Substitutions in a minibinder against UreE

The target was the urease accessory protein UreE from Eubacteriales.

Target sequence: MLIEKILGNIKEIELNGKAIDEVYVDWFDVDKKILKKASKNGKDIGIKLEKPSRLNDGDILYSDEKEILIITIPECEAISIKPKTMHEMGKICYEIGNKHIPLFLDEDEIIVNYDDPLYKLLDKKGFKPKKTMRKLVNALEHHHHEH

Starting binder sequence: DKLEEELIKEQEDYAKNLLKEESGEELLKKKKLRIKFLRALLSFFLRKKRKFKKIIKESKDKKKIKEAKEQIKKDKKDYKEAWNEIVDNFKANN

All structures and binding outcomes here were computed, and none was measured.

1. A40->E left the binder's predicted hold on the target looser than that of the starting design, which remained the parent. A40, on binder helix 2, had only grazed target M89, C93 and L140. The mutant could not be placed reliably, so its contacts were unknown, but a larger, charged side chain probably suited those nonpolar surroundings poorly.

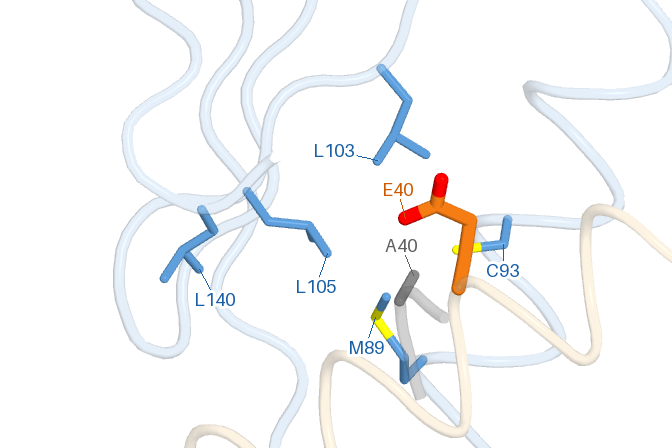
A40->E, with the old side chain in gray, the new one in orange, and target M89, C93, L103, L105 and L140 in blue. Throughout, dashed lines are the polar contacts of just the one model drawn; the description keeps to bonds found in a majority of the models.

2. For this binder, K48->L was predicted to be binding-neutral. Lysine and leucine at this helix 2 position both rested against target M86. Leucine apparently supplied much the same nonpolar contact as the hydrocarbon stem of lysine, and the parent was kept.

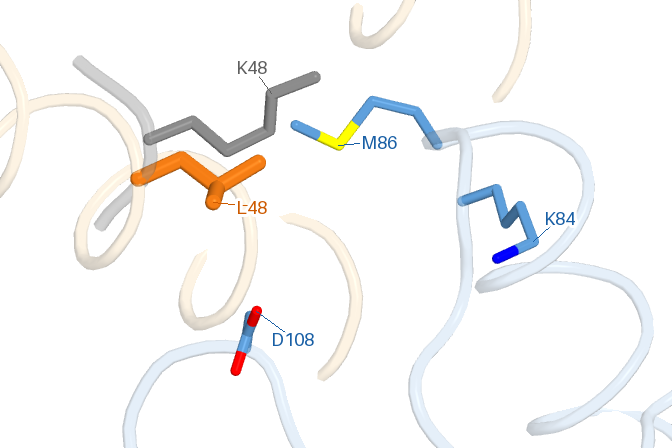
K48->L, shown with target K84, M86 and D108.

3. Under K48->W, the modelled interface became stronger. Where lysine had met target M86, tryptophan lay against target T85, and the binder shifted. Binder Y79 gained contact with target M86, while binder A82 lost it and binder E85 lost its hydrogen bond to target H87. Since leucine had made no difference, the broad ring and the new seating were likelier causes than removal of the charge. This mutant became the parent.

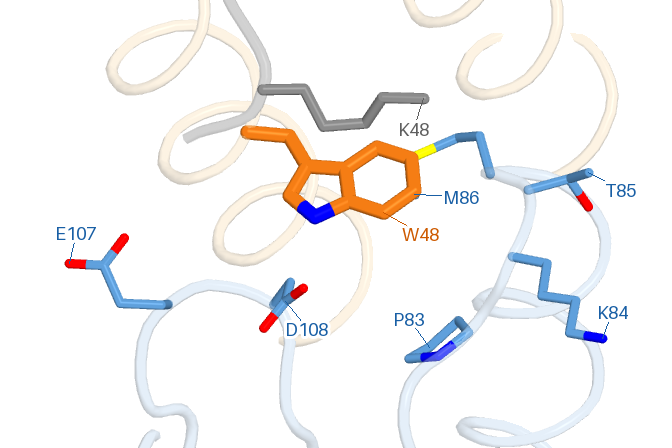
K48->W, shown with target P83, K84, T85, M86, E107 and D108.

4. Y79->L made for a far worse binder in the prediction and was dropped. In the parent, Y79 on helix 3 leaned against target M86, whereas the mutant had no dependable placement. Aromatic rings pair well with methionine, and the shorter, branched leucine may have been unable to replace that interaction.

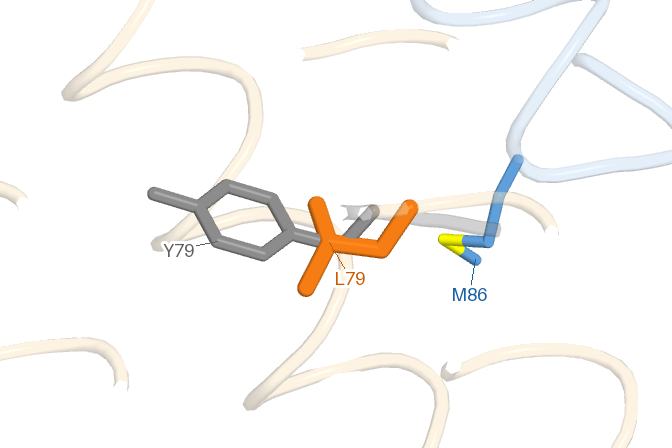
Y79->L beside target M86.

5. Introduced into the parent, K36->G was a large improvement for predicted binding. K36 on helix 2 had made no lasting contact, and glycine only brushed target L140 and E141. Elsewhere, binder E85 gained a salt bridge to target K91, and binder I86 met target Y94. Removing the long side chain may have let the binder settle closer, outweighing the usual cost of glycine in a helix. G36 was carried forward with W48.

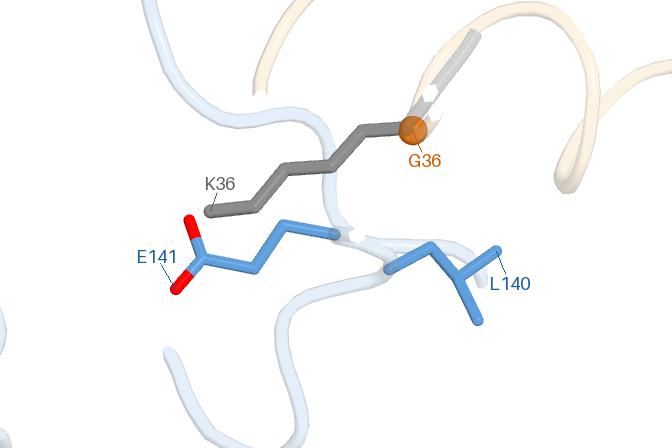
K36->G near target L140 and E141, with the old binder laid onto the new pose.

6. D75->V left the computed hold on the target as it was. Both side chains, on helix 3, touched target M86. Binder L33 and L41 gained contact with target E141 and C93, respectively, but binder W48 and K51 lost their interactions with target D108. These changes may have offset each other, and D75 stayed.

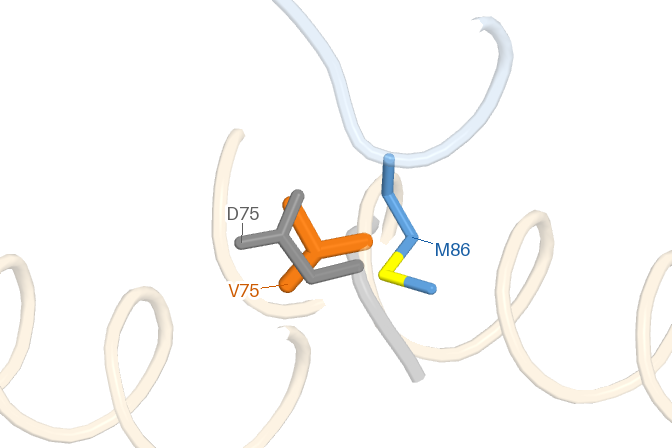
D75->V beside target M86.

7. R39->S neither helped nor hindered predicted binding. The arginine on helix 2 had skimmed target E141 and H142, and serine made no consistent contact, suggesting that this side chain contributed little. The salt bridge from binder E85 to target K91 also disappeared without evident cost. The parent was retained.

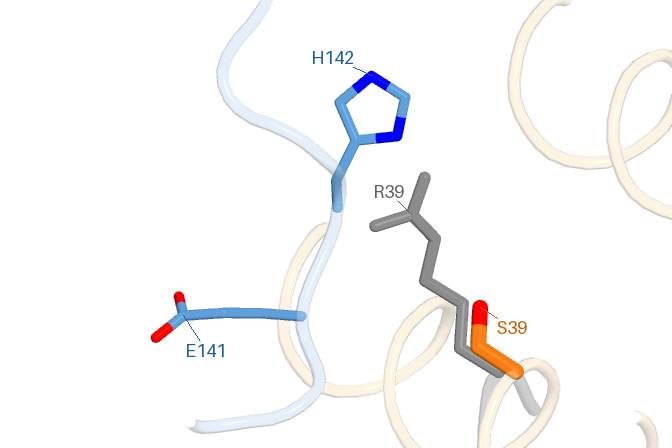
R39->S, shown with target E141 and H142.

8. Under A82->L, the modelled interface became neither stronger nor weaker. Alanine on helix 3 sat against target G90, and leucine also reached target M86. Binder K32 and L33 picked up target E141, and binder F37 met target C93. Perhaps balancing these gains, binder W48 parted from target K84 and T85, and binder D78 from target H87. The substitution was not kept.

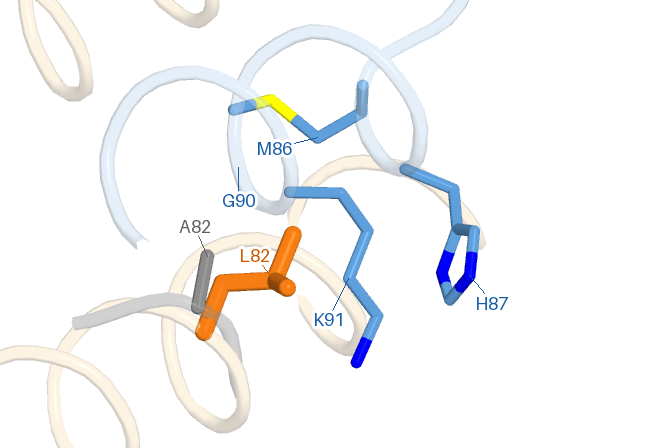
A82->L, shown with target M86, H87, G90 and K91.

9. Against the target, K20->S made for a binder of unchanged predicted strength. Neither residue at this helix 1 position held a stable contact with the target, which fitted the outcome. Binder L33 gained contact with target E141 to no apparent benefit, and the parent stood.

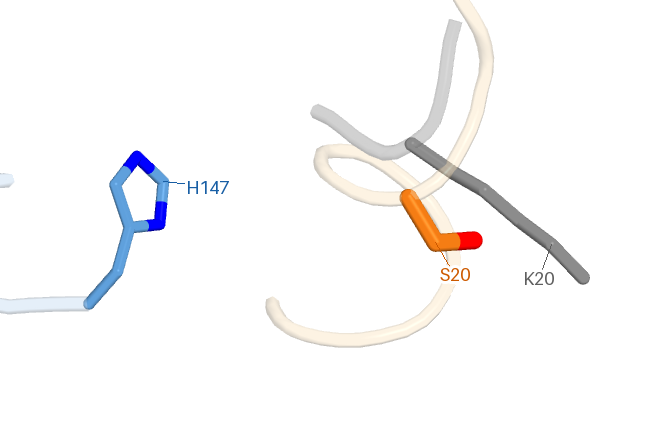
K20->S, shown with target H147.

10. K51->R was a neutral change for computed binding. Arginine kept the salt bridge that lysine had made from helix 2 to target D108, so either positive side chain seemed to serve. Binder L33 again reached target E141. K51 was retained.

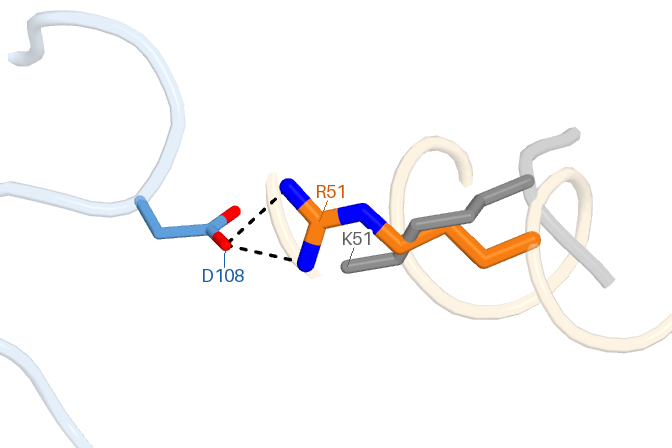
K51->R beside target D108.

11. F45->L left the predicted hold about level with the parent's. Like phenylalanine, leucine reached from helix 2 to target M86, suggesting that nonpolar contact sufficed here without a ring. Binder L33 gained contact with target E141, while binder K51 lost its salt bridge to target D108. The parent was unchanged.

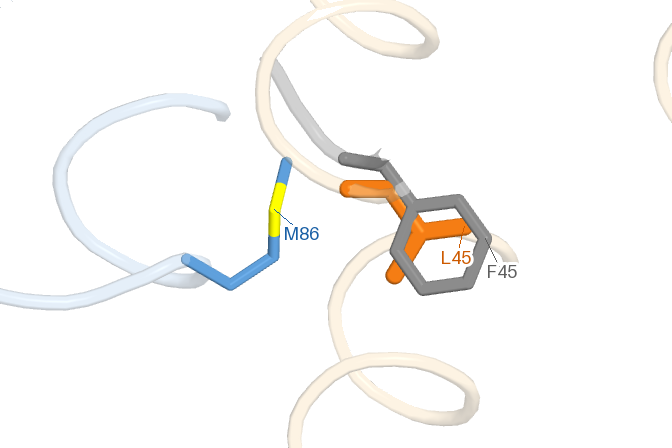
F45->L beside target M86.

12. For this binder, F37->I helped predicted binding. Phenylalanine on helix 2 had covered target I96, G97 and L103. Isoleucine kept those contacts and added target C93, although binder K30 lost touch with target H100. The compact, branched side chain probably fitted this nonpolar patch better than a flat ring. The mutant, carrying G36, I37 and W48, became the parent.

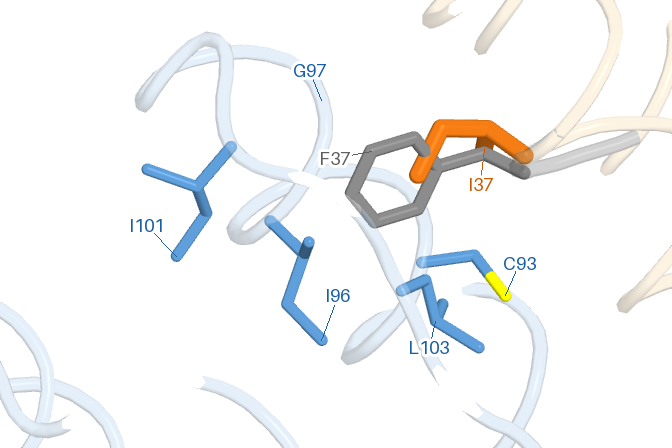
F37->I, shown with target C93, I96, G97, I101 and L103.

13. Under D78->E, the computed strength of the interface stayed about the same. Both acids, on helix 3, lay against target M86 and H87, and the longer glutamate added a hydrogen bond to the backbone of H87. That bond may only have repaid the cost of shedding water and ordering a flexible side chain. D78 was kept.

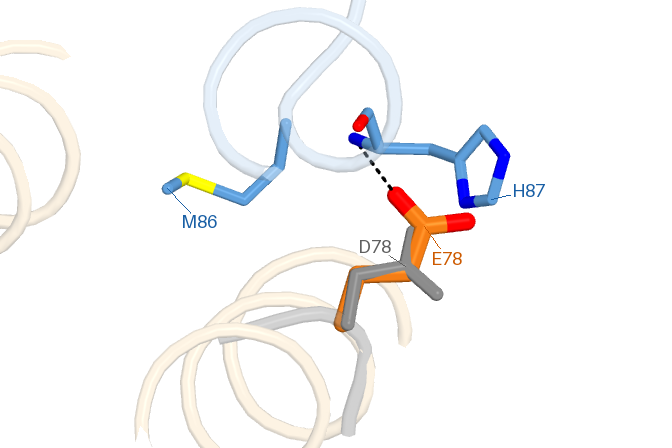
D78->E, shown with target M86 and H87.

14. F44->A made for a worse binder in the model and was set aside. From helix 2, phenylalanine had spanned target P83, M86, M89 and D108, of which alanine reached only M89. The binder shifted, with its I37 trading target C93 and I96 for N98 and its L33 leaving target P102. New contacts from binder R47 to target L105 and from binder W48 to target M86 evidently did not make up for the ring, which seemed to anchor the helix.

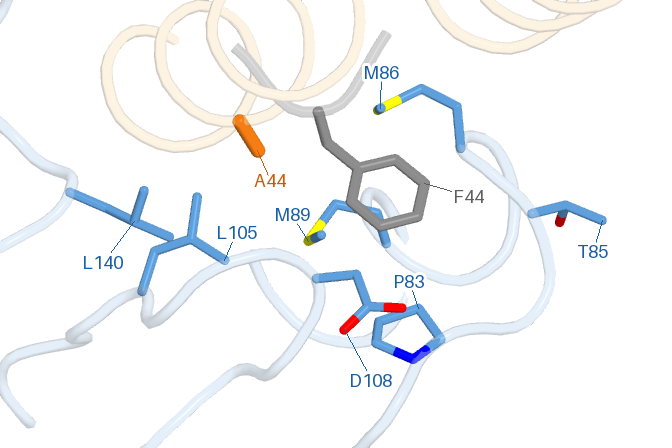
F44->A, shown with target P83, T85, M86, M89, L105, D108 and L140.

15. Introduced into the parent, A82->Q was neutral for predicted binding. Glutamine rested on target G90 as alanine had, while binder R47 and W48 lost their interactions with target D108. As with leucine, the position appeared to accept a larger side chain without rewarding it, and A82 stayed.

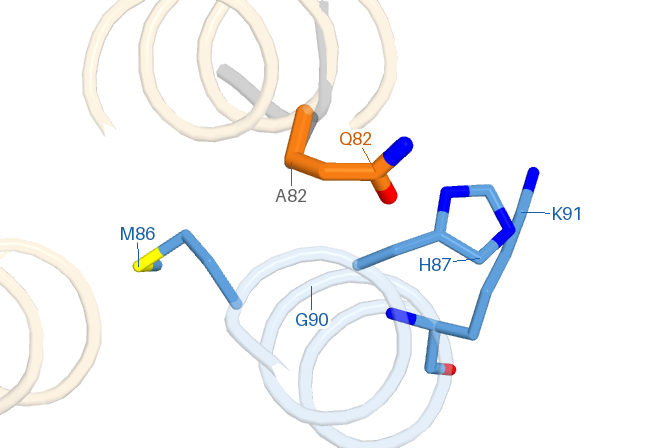
A82->Q, shown with target M86, H87, G90 and K91.

16. L41->F left the modelled hold neither tighter nor looser. Leucine on helix 2 touched target M86 and M89, and phenylalanine extended this to G90 and C93. Binder F44 gained target L105, binder A40 exchanged target L103 for L105, and binder W48 exchanged nonpolar contact with target D108 for M86. Binder I37 lost target G97. The extra bulk seemed mainly to redistribute contact, and the parent was kept.

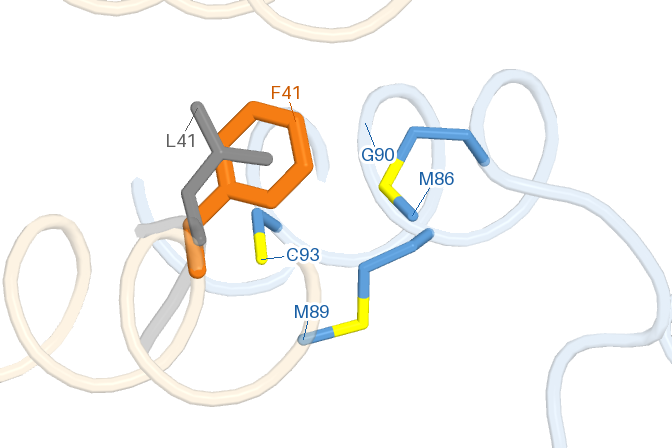
L41->F, shown with target M86, M89, G90 and C93.

17. For this binder, S43->V was computed to be binding-neutral. Serine on helix 2 had scarcely reached target L105, whereas valine nestled against it. Binder R47 lost its salt bridge to target D108, possibly cancelling a small nonpolar gain. The substitution was not carried forward.

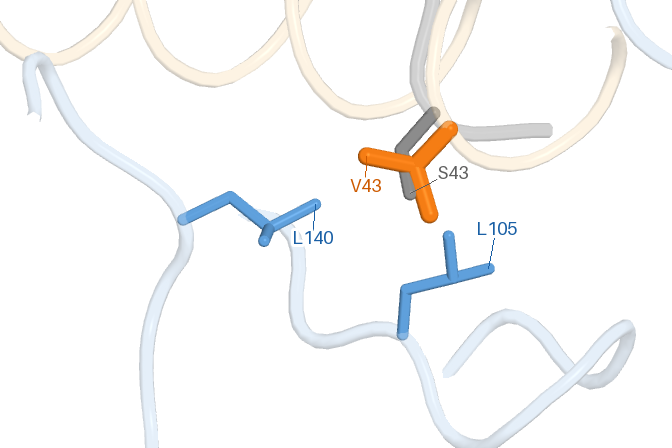
S43->V, shown with target L105 and L140.

18. Under D78->H, the predicted interface became neither stronger nor weaker. Histidine met target M86 and H87 just as aspartate had. Together with the glutamate mutant, this suggested that the position needed neither a particular length nor a negative charge. The parent was retained.

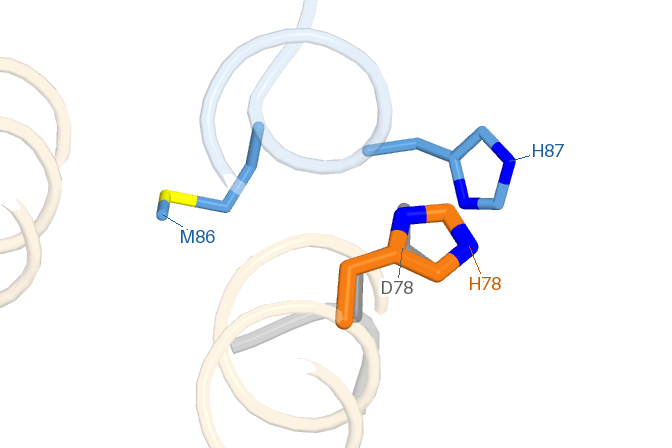
D78->H, shown with target M86 and H87.

The best design overall was mutant 12, which combined K36->G, F37->I and K48->W. It was predicted to bind far better than the starting design, and its interface was modelled with confidence.

Final binder sequence: DKLEEELIKEQEDYAKNLLKEESGEELLKKKKLRIGILRALLSFFLRWKRKFKKIIKESKDKKKIKEAKEQIKKDKKDYKEAWNEIVDNFKANN

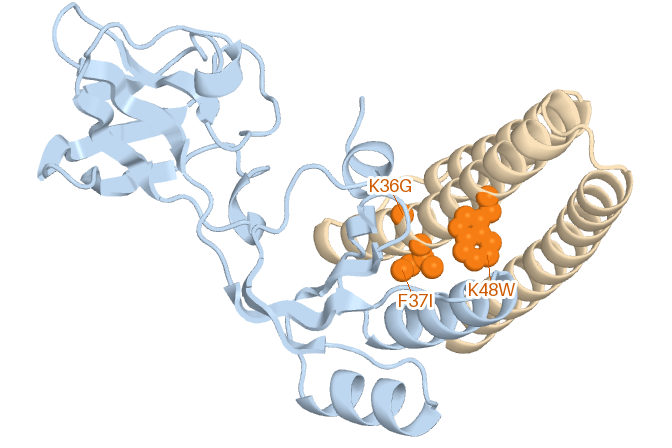
The whole final complex, with the target in pale blue, the binder in pale orange and the side chains that differ from the start as orange spheres.

The predictions favored a largely nonpolar interface carried by binder helices 2 and 3. Around target P83 to M89, they favored aromatic side chains at binder positions 44, 48 and 79, whereas leucine and phenylalanine served about equally at 41 and 45. The target patch of C93, I96, G97 and L103 preferred isoleucine to phenylalanine at binder position 37. Near target L140, small binder residues were favored: glycine over lysine at 36 and alanine over glutamate at 40.

Salt bridges joined binder R47 and K51 to target D108 and binder E85 to target K91, but each was lost in some mutant with no net predicted cost. Added contact at binder positions 41, 43, 78 and 82 brought no clear gain. The changes to avoid, by these predictions, were a larger, acidic side chain at binder position 40 and loss of the ring at 44 or 79.